Variants of a helical minibinder against DAD2

The starting design was an 87-residue minibinder that lay with its first helix running along a helical stretch of the DASH complex subunit DAD2. All the structures and binding changes described here were predicted by computer, and none was measured at the bench.

The target sequence: MPTEADLKAELESLRVLRATLESVRQFVDAVENDVTSMGENARTVTDLSRQWSEVIKEAAVAVGEIKPKAPKAQR

The starting design: MSPSERLQREIRRERRLIRARITLMILEAQYIAIMAELDARMAVLRLAILAGDPEAERRLERVERFAAFVTREYENQVRTTLEQAAD

Folding the sequences together gives this model.
Amino acid sequence: MPTEADLKAELESLRVLRATLESVRQFVDAVENDVTSMGENARTVTDLSRQWSEVIKEAAVAVGEIKPKAPKAQR
Amino acid sequence: MSPSERLQREIRRERRLIRARITLMILEAQYIAIMAELDARMAVLRLAILAGDPEAERRLERVERFAAFVTREYENQVRTTLEQAAD
């Protein structure tokens, strides 16, 4: 039969365990934030790649290696 | 209520909260792992669109829809877990 002292010891142990799990959760949240940042960085790289592709295409048109887009309407 | 009865009630409450916390941590870890893979796949597909792959846009749309489904299921399971912990 558990004594009052036994019950208090068990409750204290459970509270320590829960506090430990909260610390682990905070670490997992930090990992999730890092993964989210990695995805944002990947999008930034994709956007930069698009911009460079446009610059390279315009340069290739200027040197006559690729046909230009349809000409603008005449004035 | 006796001191022993109060302590036993608090012990049951702590056990309930610990079980819910463990469940939520497992759900979060699974979600992070799945989304890390899907985010990587979407990044590759966005590059394939830039490279002119005619199927990449359609594939990206399918992956985006699946990612949204995974997020909704994760949110539902989190809600259910929190509701069960409150009972």

Near the binder's N terminus, L7, I11, I18 and I22 followed a stripe of target leucines, L7, L11, L14, L17 and L21. Salt bridges ran alongside, from binder E10 and E14 to target R15, from binder E14 to target R18, and from binder R15 to target E10. The helix then passed target V24, V28 and E32, and reached as far as target T46, S49 and R50. Each candidate was made from the best design so far and compared with it.

The first candidate carried R41Q, at a binder arginine that made no consistent contact with the target. As a result of the mutation, predicted affinity was neither gained nor lost. The glutamine did not engage the target either, so the lost charge probably lay too far away to matter. The starting design was kept.

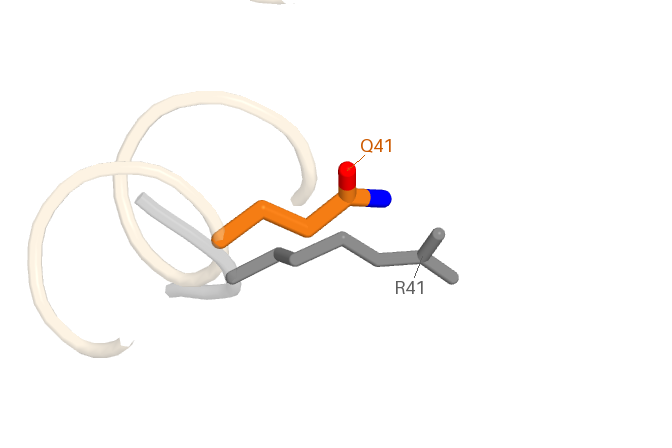
Close-up of R41Q, with the old side chain in gray and the new one in orange; target residues, blue in the close-ups, are too distant to appear here. In every panel, a dashed line is a polar contact in that particular model; the discussion ignores those that don't recur across predictions.

E10D shortened a binder glutamate that rested against target L11 and formed a salt bridge with target R15. In this variant, the modelled interaction was essentially unaffected, and E10 stayed. The aspartate still touched L11 but gave up the salt bridge. That bridge may have been dispensable because binder E14 paired with the same arginine.

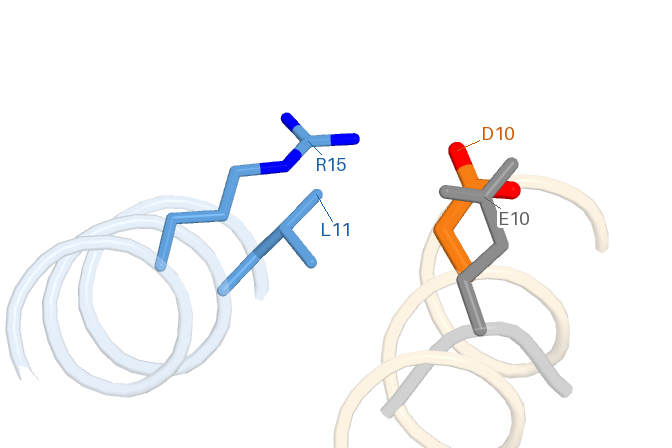
E10D beside target L11 and R15.

I11F put an aromatic ring in place of a binder isoleucine nestled among target L7, E10, L11 and L14. The calculations indicated that it strongly disfavored complex formation, and it was dropped. No reliable arrangement of the complex emerged, so there were no new contacts to inspect. Plausibly the rigid ring was too large for the space between the leucines.

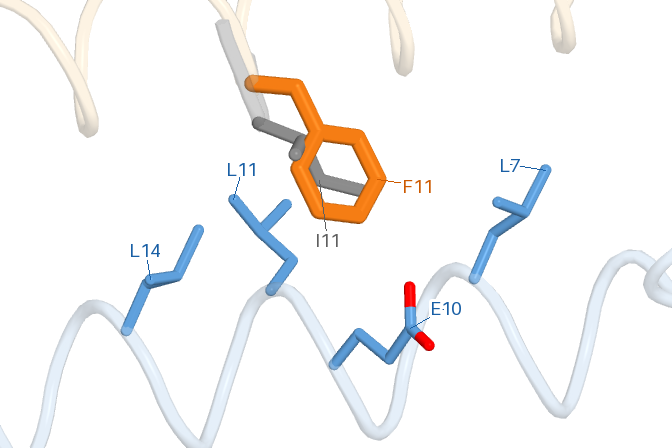
I11F among target L7, E10, L11 and L14.

R21T replaced a binder arginine that lay against target L21 and R25, with its charge close to both R25 and its salt-bridge partner, target E22. The predicted effect on binding was favorable, and this became the best design so far. The threonine kept the contact with L21 and hydrogen-bonded to E22. Removing a positive charge from beside target R25 probably outweighed the loss of the salt bridge.

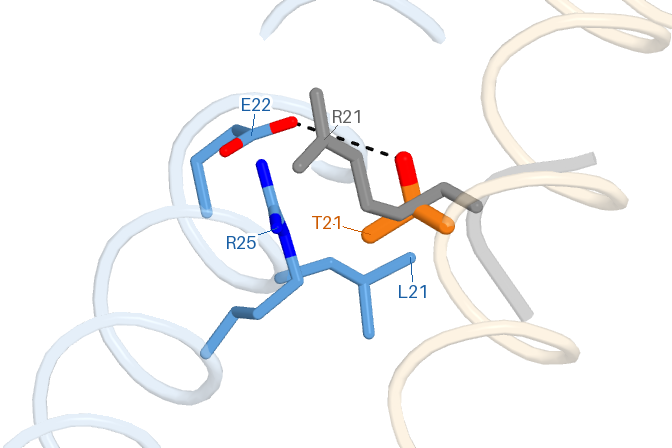
R21T with target L21, E22 and R25.

One helical turn along, M25I changed a binder methionine that, in this design, touched target V24 and R25. With the binder carrying isoleucine, affinity was expected to rise, and the mutation was carried forward with R21T. The new side chain held both contacts and also reached target L21. A branched, less flexible residue likely fitted this hydrophobic patch more snugly and had less freedom to lose on binding.

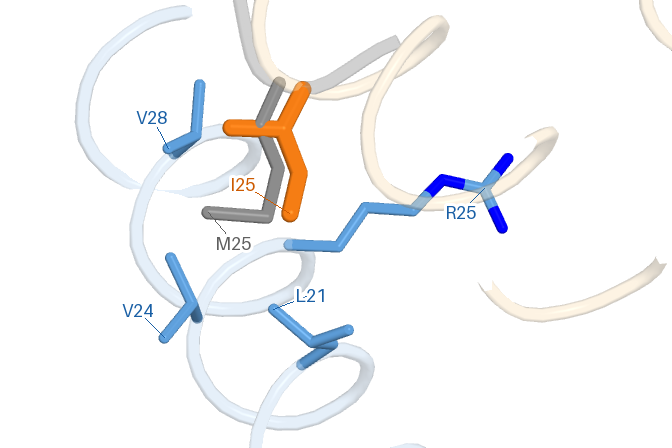
M25I facing target L21, V24, R25 and V28.

I11Y returned to the binder isoleucine seated among target L7, E10, L11 and L14. Binding was predicted to be weaker than for the best design so far, so I11 remained. The tyrosine hydrogen-bonded to target E10 and lay against E10 and L14, but no longer met L7 or L11. Nearby, binder R15 lost its salt bridge to target E10 and its contact with target L14, although binder E14 gained packing against target R18. The ring seemed to disturb more than its hydrogen bond repaid.

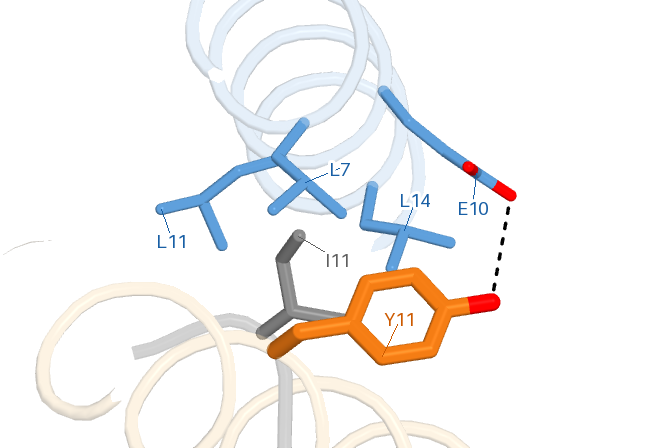
I11Y among target L7, E10, L11 and L14.

R46L altered a binder arginine that leaned on target R43 and T46, bringing its positive charge near that of R43. The mutation brought no real gain or loss of computed affinity and was not retained. The leucine sat against target A42 and T46. Relief of the repulsion, together with the new contact, may have roughly offset the packing lost against R43.

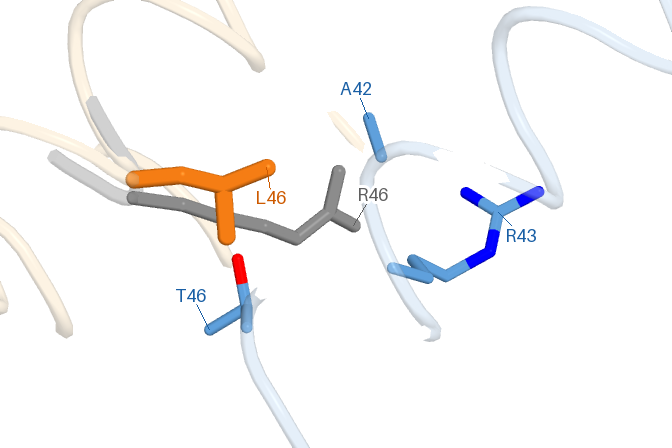
R46L near target A42, R43 and T46, with the old binder superimposed on the new pose.

The next candidate combined I18R and A36E. Binder I18 had been surrounded by target L14, L17, R18 and L21, while binder A36 only grazed target V35. In this variant, the modelled interaction was heavily disfavored, and neither mutation was kept. The binder could not be placed on the target with any certainty. A positive charge pushed among leucines and next to target R18 was a plausible cause, but the effects of the two mutations could not be separated.

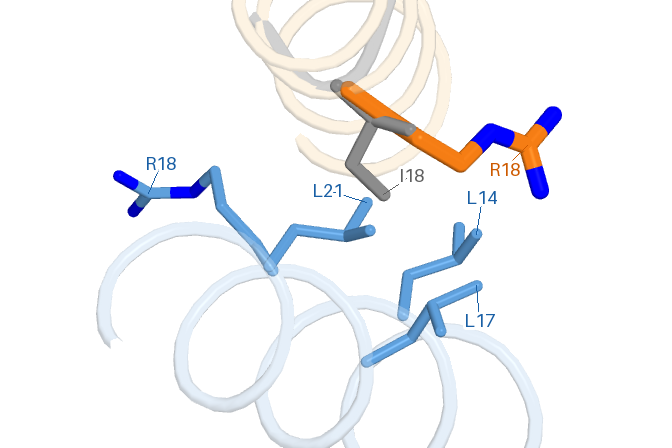
I18R with target L14, L17, R18 and L21.

L47P exchanged a binder leucine that only brushed target T46. By calculation, it disfavored complex formation, and L47 stayed. The proline made no lasting contact, binder L50 lost its hold on target S49, and the charge of binder R46 no longer lay near target R43. Proline lacks the backbone amide hydrogen that a helix needs, so local distortion was a likelier explanation than the loss of so light a contact.

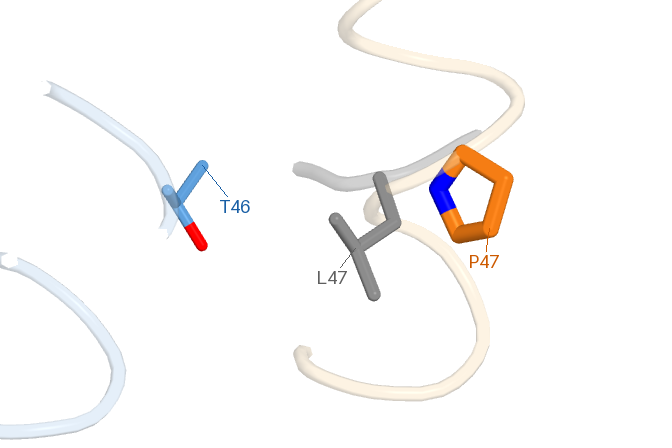
L47P opposite target T46.

L24V trimmed a binder leucine that lay along target R25. The predicted effect on binding was negligible, and the leucine was retained. The shorter valine only just reached R25, which suggested that this contact contributed little.

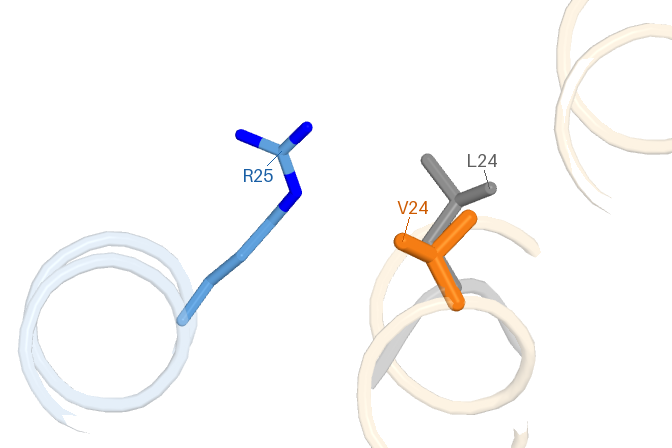
L24V beside target R25.

I18T placed a threonine at the binder position enclosed by target L14, L17, R18 and L21. With this mutation in the binder, affinity was expected to fall, and the candidate was set aside. Only the contact with L17 survived. Threonine branches as isoleucine does, but it is smaller and polar, and it probably left this hydrophobic site underfilled.

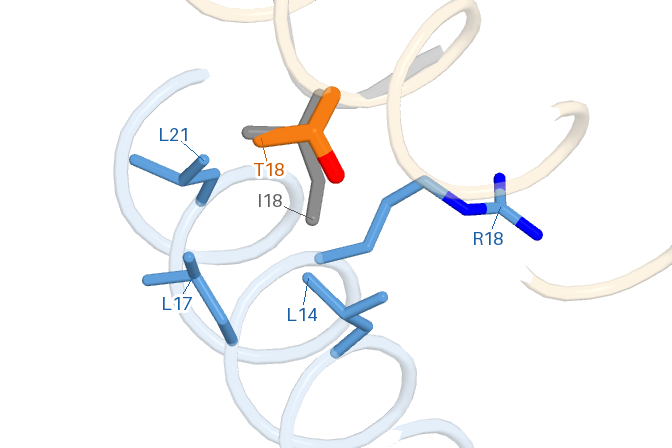
I18T among target L14, L17, R18 and L21.

L50N changed a binder leucine resting on target S49 and R50. Predicted binding was about equal to that of the best design so far, which stood unchanged. The asparagine stayed against R50 and made a hydrogen bond to the backbone of target T46. This polar end of the site apparently accepted a hydrogen bond about as readily as a hydrophobic contact.

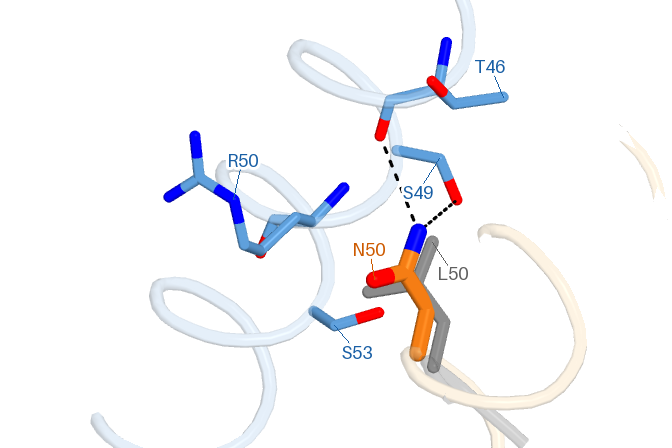
L50N with target T46, S49, R50 and S53.

At the other end of the helix, S4A removed the hydroxyl from a binder serine that scarcely reached target L7. Computed affinity neither rose nor fell appreciably as a result, and S4 was kept. The alanine made the same glancing contact, as might be expected of a small residue at the fringe of an interface.

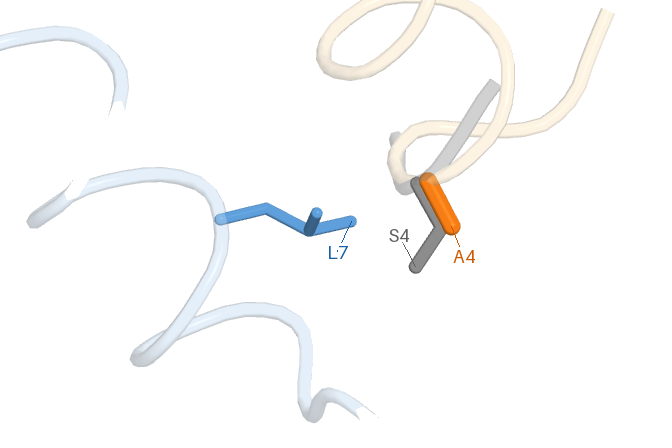
S4A near target L7.

I25R replaced the binder isoleucine that fitted against target L21, V24 and R25. With this variant, interaction with the target was predicted to be strongly disfavored, so I25 remained. The calculation gave no trustworthy pose from which to read contacts. Most likely a long, charged side chain suited neither the hydrophobic patch nor the positive charge of target R25 beside it.

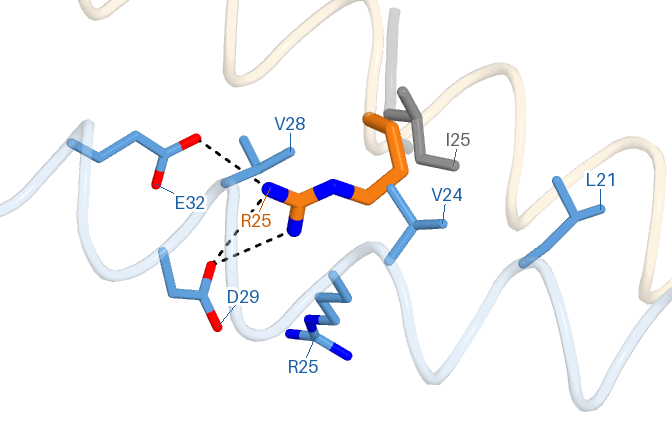
I25R with target L21, V24, R25, V28, D29 and E32.

E28G and A29L came together. Binder E28 had pressed against target V28, D29 and E32, with its negative charge close to those acidic side chains, and binder A29 had only skimmed V28. The calculations indicated that the pair favored complex formation, and both joined R21T and M25I in the best design so far. The glycine hardly met V28, while the leucine packed against it. Elsewhere, binder Y74 on the second helix gained a hydrogen bond to target E32, binder T21 settled against target R25, and binder E14 against target R18. Relief of charge repulsion and new hydrophobic packing could both have helped, but neither mutation was tested alone.

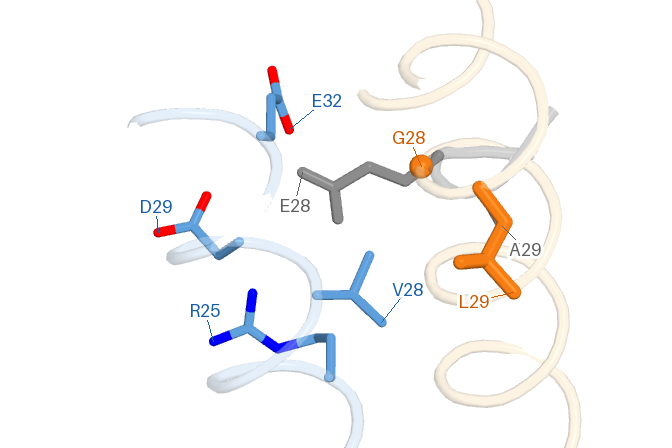
E28G and A29L facing target R25, V28, D29 and E32.

I18D put an acid in place of the binder isoleucine that contacted target L14, L17, R18 and L21. The predicted effect on binding was unfavorable, and I18 was kept. The aspartate touched R18 and L21 but lost L14 and L17, and it formed no salt bridge with R18. Binder E14 also lost its packing against target R18, while binder L7 picked up target E4. As with threonine, a small polar group seemed a poor substitute among the leucines.

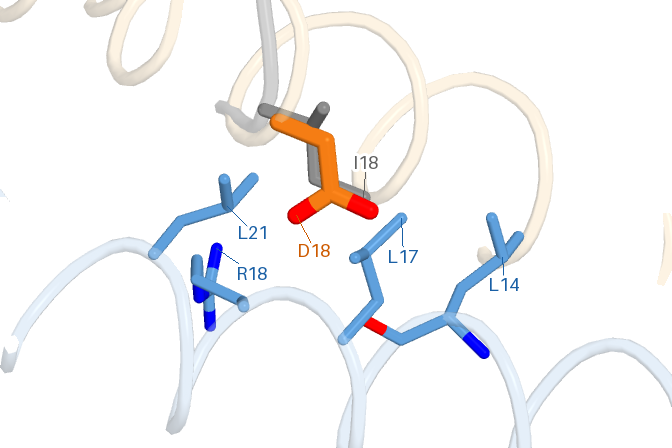
I18D among target L14, L17, R18 and L21.

R46K preserved the charge of the binder arginine that lay against target T46 and the like-charged R43. With lysine in the binder, affinity was expected to drop, and the arginine stayed. The lysine still touched T46 and still held its charge near R43, but no longer packed against that residue. It may therefore have kept the repulsion without the compensating contact, whereas leucine, tried on an earlier design, had shed both.

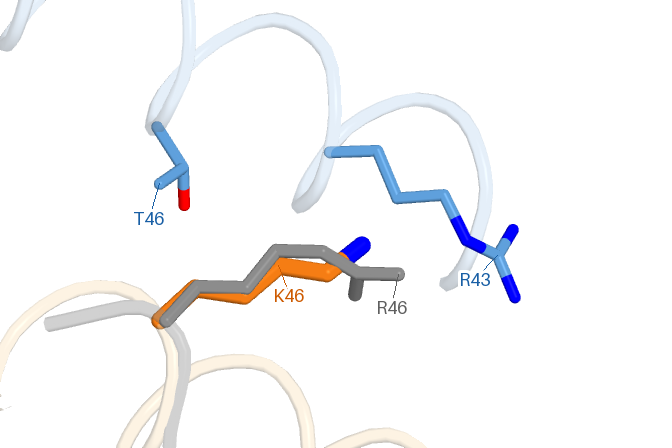
R46K beside target R43 and T46.

The best design overall carried R21T, M25I, E28G and A29L. Its predicted binding was far better than that of the starting design, and its interface was modelled with confidence.

Its sequence: MSPSERLQREIRRERRLIRATITLIILGLQYIAIMAELDARMAVLRLAILAGDPEAERRLERVERFAAFVTREYENQVRTTLEQAAD

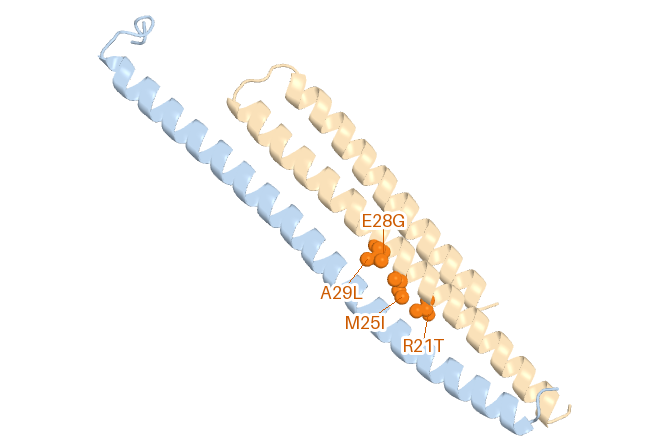
The whole final complex, with the target in pale blue, the binder in pale orange and the side chains that differ from the start as orange spheres.

Taken together, the predictions favored a binder helix that laid well-fitted aliphatic side chains along DAD2's leucines and valines. Binder positions 11, 18 and 25 appeared to carry the interface, and isoleucine did best among the residues tried at each. Aromatic rings were disfavored at 11, as were small polar or acidic residues at 18. At 25, methionine was poorer and arginine much poorer.

Beside that hydrophobic stripe, the predictions favored keeping like charges apart. A small neutral residue did better than arginine at binder position 21, near target R25, and the final model showed the threonine packing there without its earlier hydrogen bond to target E22. Glycine at binder position 28 and leucine at 29 were favored as a pair, covering target V28 without placing an acid next to target D29 and E32. The salt bridges from binder E14 and R15 persisted and binder Y74 hydrogen-bonded to target E32, though none of those binder positions was varied.

Binder positions 4, 10, 24, 41 and 50 each tolerated the one substitution tried, and position 46 accepted leucine but fared worse with lysine. By these predictions, the main things to avoid were proline within the contact helix, like charges facing the middle of the site, and aromatic or polar side chains at the positions that met the target's leucines.